Student: One acidic side chain, an aspartate on a helix of the target, gives this site its character, because an arginine and a tyrosine of the starting antibody both meet it. The target is an iron-sulfur cluster assembly accessory protein from a gammaproteobacterium. Here are the sequences.
Target: MLTITADAAAFIRQSAEQGNAQGLSLRVAAQRKESGEIEYAIGFDEATDDDIEFKTADVKVIVSPVYADLLQNCVMDYAEITPGERRIIFMNPNDPAYVPPTNVSGDVPQK
Starting antibody Fv, HC then LC: VH: EVQLVESGGGLVQPGGSLRLSCAASGYTLTNAIIHWVRQAPGKGLEWVARVDNSTGATSYNQKFKGRFTLSVDNSKNTAYLQMNSLRAEDTAVYYCARYGLGWWGQGTLVTVSS VL: DIQMTQSPSSLSASVGDRVTITCRSSQSLEPVKGIHLLHWYQQKPGKAPKLLIYTASNLLSGVPSRFSGSGSGTDFTLTISSLQPEDFATYFCSQDFNFPFTFGQGTKVEIK

Folding the sequences together gives this model.
Amino acid sequence: MLTITADAAAFIRQSAEQGNAQGLSLRVAAQRKESGEIEYAIGFDEATDDDIEFKTADVKVIVSPVYADLLQNCVMDYAEITPGERRIIFMNPNDPAYVPPTNVSGDVPQK
Amino acid sequence: EVQLVESGGGLVQPGGSLRLSCAASGYTLTNAIIHWVRQAPGKGLEWVARVDNSTGATSYNQKFKGRFTLSVDNSKNTAYLQMNSLRAEDTAVYYCARYGLGWWGQGTLVTVSS
Amino acid sequence: DIQMTQSPSSLSASVGDRVTITCRSSQSLEPVKGIHLLHWYQQKPGKAPKLLIYTASNLLSGVPSRFSGSGSGTDFTLTISSLQPEDFATYFCSQDFNFPFTFGQGTKVEIK
Repeated sequence: MLTITADAAAFIRQSAEQGNAQGLSLRVAAQRKESGEIEYAIGFDEATDDDIEFKTADVKVIVSPVYADLLQNCVMDYAEITPGERRIIFMNPNDPAYVPPTNVSGDVPQK
Repeated sequence: EVQLVESGGGLVQPGGSLRLSCAASGYTLTNAIIHWVRQAPGKGLEWVARVDNSTGATSYNQKFKGRFTLSVDNSKNTAYLQMNSLRAEDTAVYYCARYGLGWWGQGTLVTVSS
Repeated sequence: DIQMTQSPSSLSASVGDRVTITCRSSQSLEPVKGIHLLHWYQQKPGKAPKLLIYTASNLLSGVPSRFSGSGSGTDFTLTISSLQPEDFATYFCSQDFNFPFTFGQGTKVEIK
């Protein structure tokens, strides 16, 4: 299942307030491109009967059963990628564009 | 609504082979990651393997890699677990699961006995 | 392989009791600060496991609010605040941090 860091959750809650979307859920969408890489989209939306609904870091999240497996063990973070620029990033083991910090055994490296 | 139904279990002799099926309904397996998990009678859960149908990539629990093979037939919306060289210790209920082990079938029993 | 050790192996309780089950992993399950790849399942006899809690503390939709999860690092807890008749079952923790994915040995919760 997709999880959200505290930093991402804070950004999402702030964005919902600024956009008058506090009553809506965060929709996270994913599509695997022909390259094998995953394309992501996020937005605020109403849940439908078909959506998988869950709550992470006190944020209501909805995903479609069509692509939910593409987001397995994916972590959505809000991080500074260049000086002065923060954005939503997806740390997704199912995405070949993602290179996790790791040793050769697959263990999480110590920092 | 997503449903997963396992089938193909039964009695088989040691050294035999068996193919389990996991038929999906409600949504296609196009972007699915299908897991197999087993449970020996009265015992805990043991992850067997997974297949990522969007890439064809497979991951096996090392203890089964040489004997078990996964595949998916998109035209039948069905995942398969091929089990070879079966042993008494392989006796278990076999479940298929989706959505990070969040959605499980009802299981199919495999009994390996003389 | 990451070992998952549950305690207790079984317990007896009455309806209305507060129940606490612990799970310890042989290594940290934290790929990112604040995220723990530890999940809790309920299994009733003759049925498949049912996911209750993912990533230590996040309740799946439709799971009663009397269930809660907490913990960090290697030590995790499942709590049932007021045990109901339908809660008598076996509970498992699991990790999907590293292959192979592994489960705790289970905790059987029985009616007193």
Which residue is that aspartate, and what else does the antibody hold?

Tutor: It is D69 of the target. HC R98 forms a salt bridge with it, and HC Y99 packs on it and hydrogen-bonds to its backbone partner through the binder's own backbone. Elsewhere, HC D52 pairs with target R32, while the LC covers M1, T3 and nearby strands. Positions count straight along each chain. All structures and binding effects here are computed predictions; none is a measurement.

Student: Trial 1 combines two mutations: HC N to D at position 31 and LC N to T at position 58. In CDR-H1, N31 hydrogen-bonds to the backbone of target V66 and packs on L70. In CDR-L2, N58 packs on T56. How would the pair change the binder's engagement with the target?

Tutor: It is predicted to weaken engagement greatly, so the starting design remains the running best. The model finds no reliable placement for D31 or T58, and the pair alone can't say which mutation is responsible.

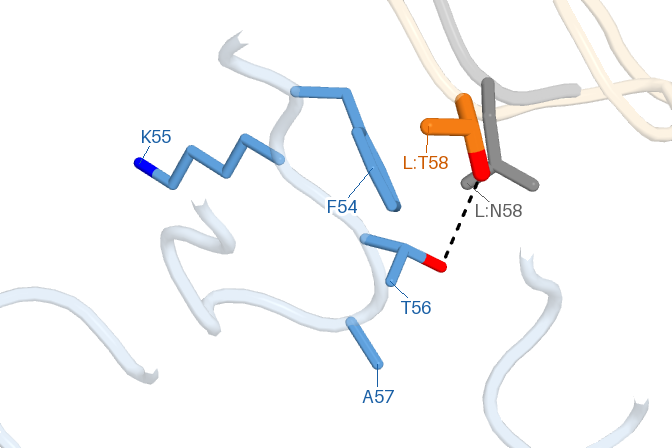
LC N to T at position 58, with the old side chain in gray, the new one in orange and target residues F54, K55, T56 and A57 in blue. Only one of the repeated predictions is pictured each time, with dashes for its possible hydrogen bonds; the text goes by what most predictions agree on, which may be fewer bonds.

Student: Trial 2 makes only the HC mutation, N to D at position 31, where N31 meets V66 and L70. Does it render the binder less effective at binding the target?

Tutor: Yes, far less effective, by prediction, and N31 stays. Again D31 has no dependable pose. A likely reason is that a negative charge suits greasy L70 poorly. This mutation is damaging by itself; T58 remains unjudged.

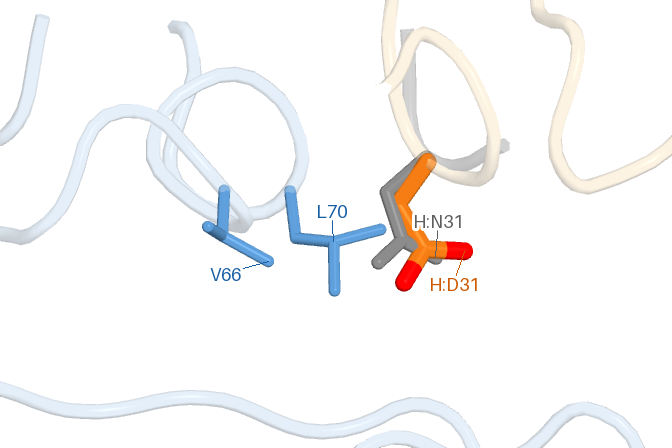
HC N to D at position 31, beside target residues V66 and L70.

Student: Trial 3 is HC G to V at position 102, in CDR-H3. G102 has no steady contact with the target. What's the likely effect?

Tutor: Likely a gain in predicted binding, so V102 is carried forward. V102 packs on target M1, and Y99 now reaches M1 too. Y99 gives up its contacts with P65 and its packing on D69, while R98 gains packing on D69 and a hydrogen bond to the backbone of P65. The probable benefit is a hydrophobic side chain against hydrophobic M1.

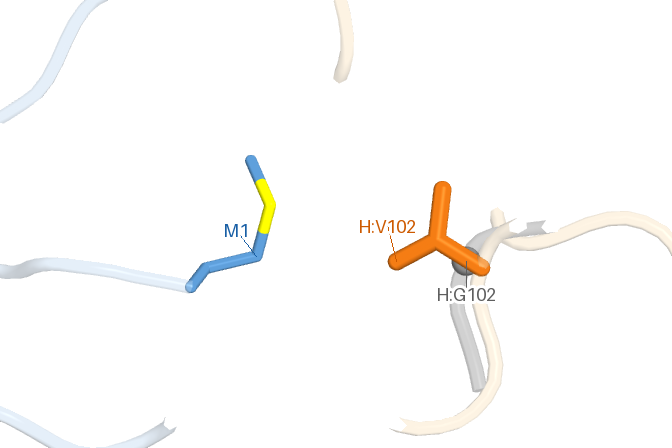
HC G to V at position 102, beside target residue M1.

Student: Trial 4 joins HC V to I at position 102 with LC F to Y at position 97. V102 packs on M1; F97, in CDR-L3, packs on target V104. Does this double variant enhance binding of the binder to the target?

Tutor: No, it is predicted to reduce binding by a large margin, and the running best keeps V102 and F97. Neither new side chain is placed with confidence, so the contacts offer no explanation and the blame can't be divided.

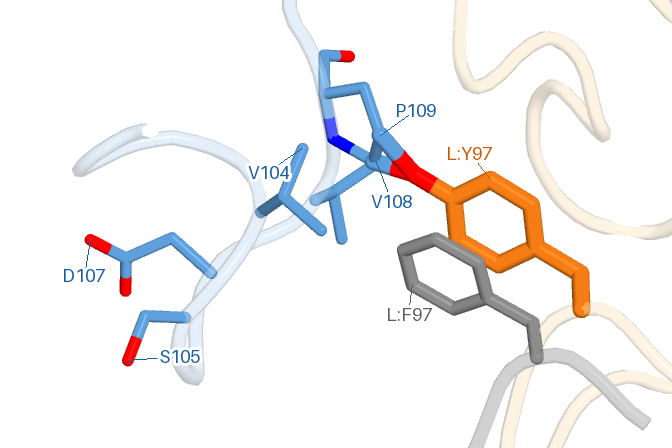
LC F to Y at position 97, near target residues V104, S105, D107, V108 and P109.

Student: Trial 5 pairs HC Y to F at position 99 with LC Q to L at position 27. Y99 packs on M1, I52 and A68, and its backbone hydrogen-bonds to D69. Q27, in CDR-L1, touches nothing steadily. How would these change engagement?

Tutor: They are expected to weaken it, so neither is kept. F99 still packs on I52 and A68, keeps the backbone bond and adds P65 and D69, but it loses M1. Around it, S54 no longer packs on R32, R98 on D69, or W103 on P65. Those losses fit the result, but the trial doesn't separate the two mutations.

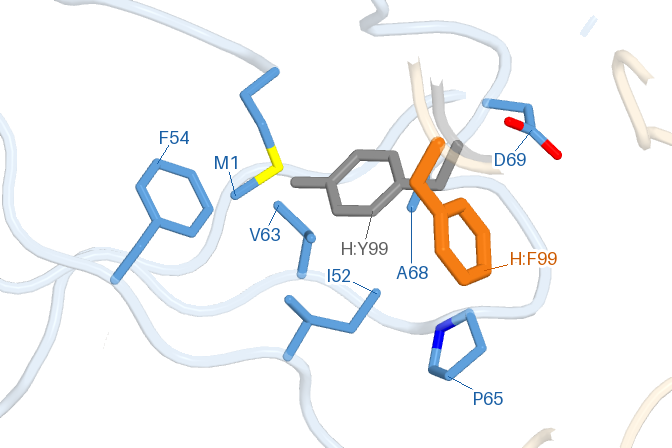
HC Y to F at position 99, with target residues M1, I52, F54, V63, P65, A68 and D69.

Student: Trial 6 is HC S to D at position 54, in CDR-H2. S54 hydrogen-bonds to target R32 and packs on it. Does the mutation render the binder less effective?

Tutor: Yes, far less effective in the prediction, and S54 stays. An acid beside an arginine looks sensible, yet the model can't settle D54 into a pose. HC D52 already pairs with R32, so a second acid nearby may bring more repulsion than benefit.

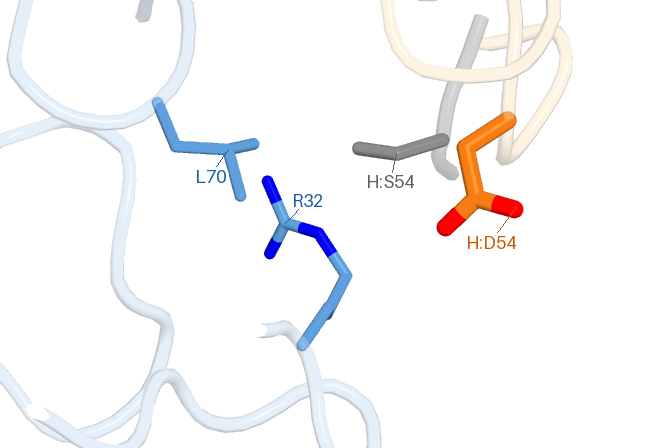
HC S to D at position 54, laid onto the earlier design's pose near target residues R32 and L70.

Student: Trial 7 is HC R to V at position 98. R98 has the salt bridge and packing with D69, plus the hydrogen bond to P65's backbone. What's the likely effect?

Tutor: Likely a large loss in predicted binding, and R98 stays. V98 gets no trustworthy pose. Valine has neither the charge to answer D69 nor a polar group to hydrogen-bond with P65, which probably explains the drop.

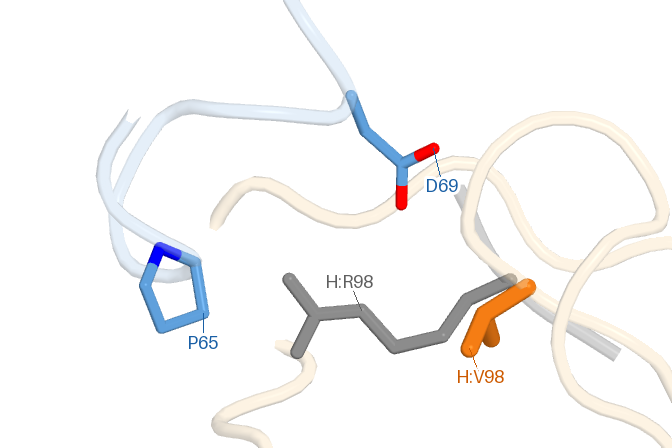
HC R to V at position 98, beside target residues P65 and D69.

Student: Trial 8 puts HC R to K at position 98 together with LC Y to E at position 54. R98 has the same contacts as before. Y54, a framework residue, packs on M1 and T3 and hydrogen-bonds to the backbone of K55. Does this variant enhance binding?

Tutor: No, the model expects much weaker binding, and the running best is unchanged. Neither K98 nor E54 is confidently placed. Lysine keeps the positive charge, but E54 gives up an aromatic ring at the same moment, so the trial can't show whether lysine could serve at 98.

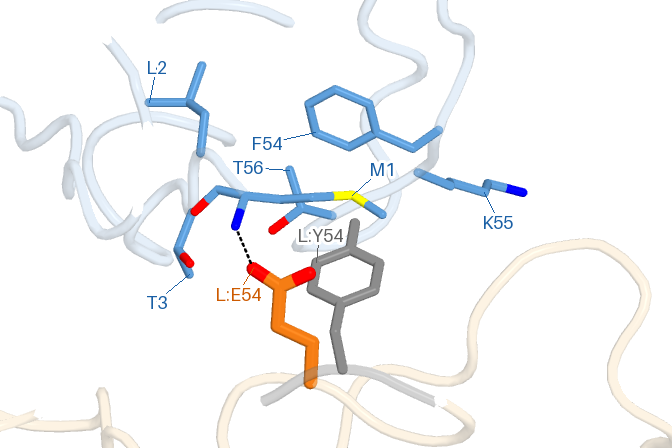
LC Y to E at position 54, with target residues M1, L2, T3, F54, K55 and T56.

Student: Trial 9 changes CDR-L1 twice: LC L to V at position 29 and P to F at position 31. Neither old residue has a steady target contact. How would this change engagement?

Tutor: It is predicted to strengthen engagement, and both mutations are carried forward. F31 packs on V75, M91, P93 and Y98, while V29 still touches nothing. LC K33 gains a salt bridge with D77 and packing on T5. In exchange, Y54 loses its bond to K55, T55 its packing on T3, and D96 its backbone bond to N73. An aromatic ring on a mostly hydrophobic patch is the likelier source, though the two mutations aren't tested apart.

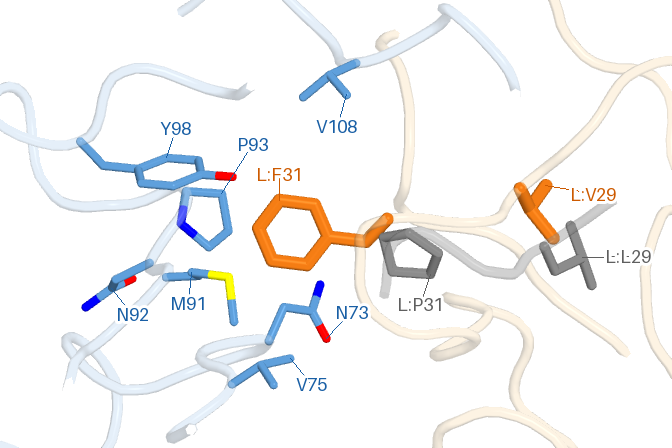
LC P to F at position 31 and L to V at position 29, near target residues N73, V75, M91, N92, P93, Y98 and V108.

Student: Trial 10 combines HC S to K at position 54 with LC D to Y at position 96. S54 bonds to and packs on R32; D96, in CDR-L3, hydrogen-bonds to N73. Is the binder less effective with both?

Tutor: Yes, far less effective, as modelled, so S54 and D96 stay. Neither replacement finds a convincing pose. K54 would set one positive charge near another, R32, a plausible problem, but D96Y may share the blame.

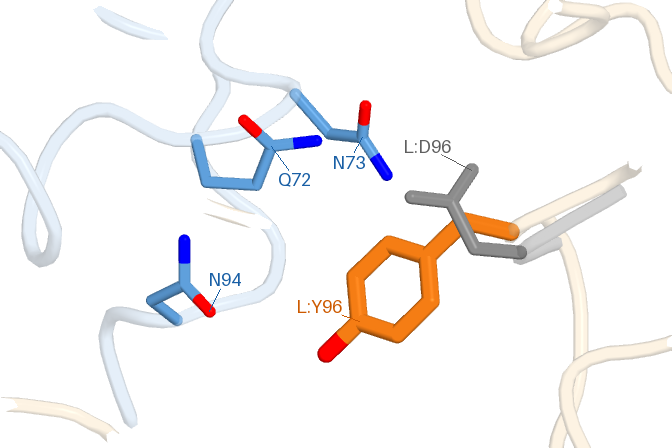
LC D to Y at position 96, with target residues Q72, N73 and N94.

Student: Trial 11 is HC N to G at position 31 with HC G to S at position 100. N31 now packs on L70 only, and G100 just grazes Q72. What's the likely effect?

Tutor: Likely a loss in predicted binding, and neither is kept. S100 does gain packing on Q72 and a hydrogen bond to M1's backbone. But G31 merely brushes D69 and L70, and R98 stops packing on D69. Losing the side chain over L70 may be the cost, though the pair leaves that unproven.

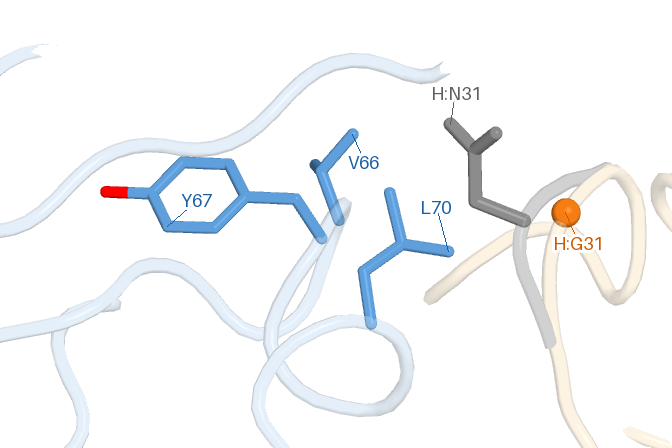
HC N to G at position 31, near target residues V66, Y67 and L70.

Student: Trial 12 takes HC Y to N at position 27 and HC A to K at position 32. Y27 hydrogen-bonds to D50 and packs on D50, P65 and V66; A32 only grazes D69. Does the variant enhance binding?

Tutor: No, it is predicted to reduce binding, and Y27 and A32 remain. K32 gains packing on V66 and D69 and a bond to V66's backbone, yet N27 has only glancing contact with P65 and V66. The missing aromatic surface probably matters, with the usual doubt about a pair.

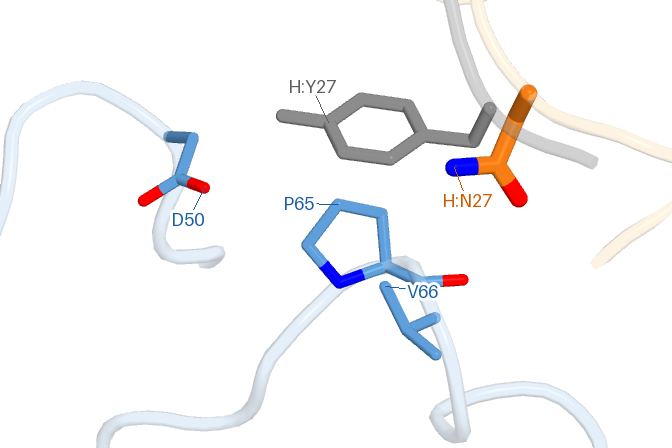
HC Y to N at position 27, beside target residues D50, P65 and V66.

Student: Trial 13 joins HC S to G at position 54 with LC F to R at position 97. S54 still bonds to and packs on R32, while F97 grazes D107 and P109. How would engagement change?

Tutor: The prediction is stronger engagement, and both mutations are carried forward. Oddly, the direct contacts shrink: G54 only skims R32, and R97 has no steady contact. Elsewhere, N31 regains its bond to V66's backbone, I33 packs on N94, and N58 hydrogen-bonds to T56. A smaller residue at 54 may ease the fit, but the contacts don't settle it.

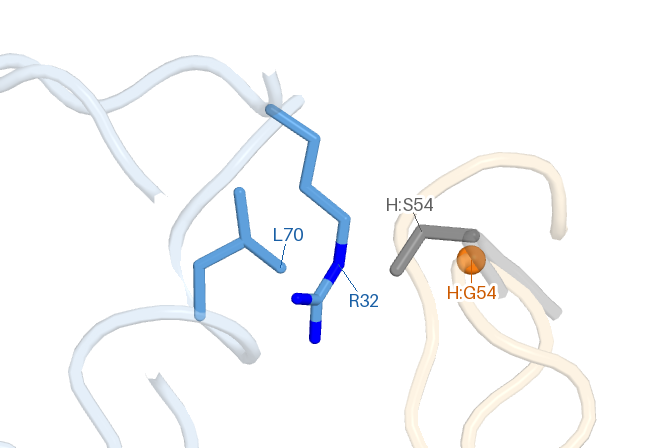
HC S to G at position 54, near target residues R32 and L70.

Student: Trial 14 is HC G to E at position 54, where G54 only skims R32. Does it render the binder less effective?

Tutor: Yes, far less effective, by prediction, so G54 stays. E54 does pack on R32, and Y27 packs on D50. However, N31 loses L70, I33 loses N94, and N58 loses its bond to T56. As with D54, a second acid near D52 is a likely liability.

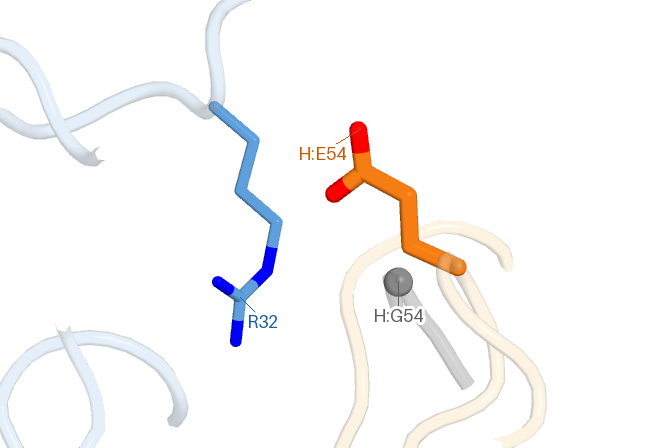
HC G to E at position 54, beside target residue R32.

Student: Trial 15 is HC V to I at position 102, this time alone. V102 packs on M1. What's the likely effect?

Tutor: Likely no real change in predicted binding, so V102 stays. I102 also packs on M1, as expected of a similar hydrophobic side chain, although N58 loses its bond to T56. Isoleucine may therefore not be what sinks trial 4, though the surrounding design differs.

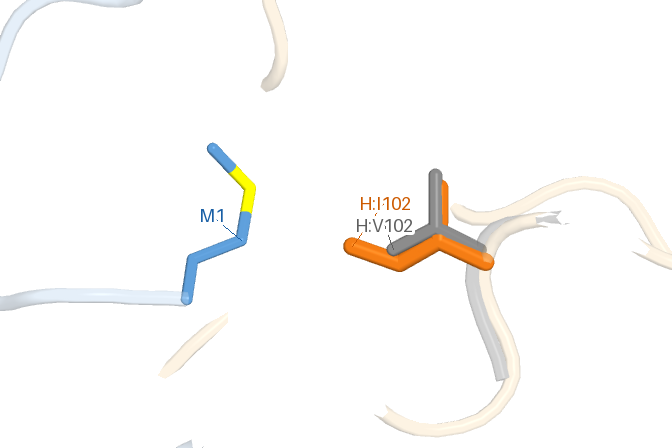
HC V to I at position 102, beside target residue M1.

Student: Which design is best overall, then?

Tutor: The running best from trial 13, predicted to bind far better than the start. It carries HC S54G and G102V, and LC L29V, P31F and F97R.
Final design, HC then LC: VH: EVQLVESGGGLVQPGGSLRLSCAASGYTLTNAIIHWVRQAPGKGLEWVARVDNGTGATSYNQKFKGRFTLSVDNSKNTAYLQMNSLRAEDTAVYYCARYGLVWWGQGTLVTVSS VL: DIQMTQSPSSLSASVGDRVTITCRSSQSVEFVKGIHLLHWYQQKPGKAPKLLIYTASNLLSGVPSRFSGSGSGTDFTLTISSLQPEDFATYFCSQDRNFPFTFGQGTKVEIK

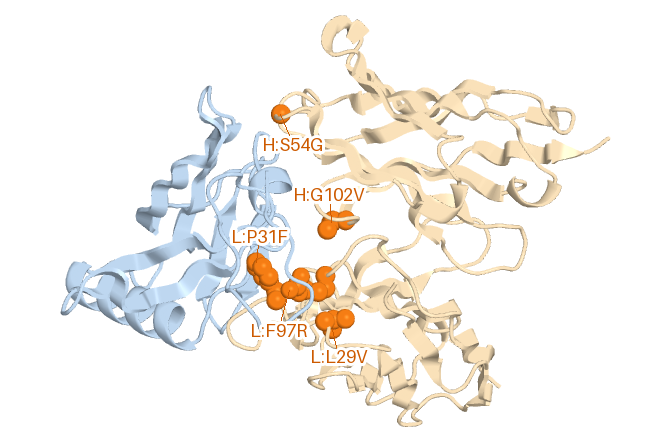
The whole final complex, target in pale blue and binder in pale orange, with side chains that differ from the start as orange spheres.

Student: What does this target want from a binder?

Tutor: The predictions favor an arginine at HC 98, facing D69 and P65; valine fails there, and lysine is tested only alongside another mutation. They favor a neutral, polar N31 over V66 and L70, and clearly disfavor aspartate. Aromatic Y27 and Y99 look worth keeping, though their replacements are tested only in pairs.

At HC 54, beside R32, keep the residue small: serine works, glycine appears in the better design, and aspartate and glutamate each fail alone. Leave R32 to D52. At HC 102, valine or isoleucine suits M1.

On the LC, an aromatic at 31 seems to suit the patch of V75, M91, P93 and Y98, with K33 answering D77. Y54 and D96 are best left alone, though neither is tested singly. The value of R97 and V29 stays open, since neither touches the target steadily.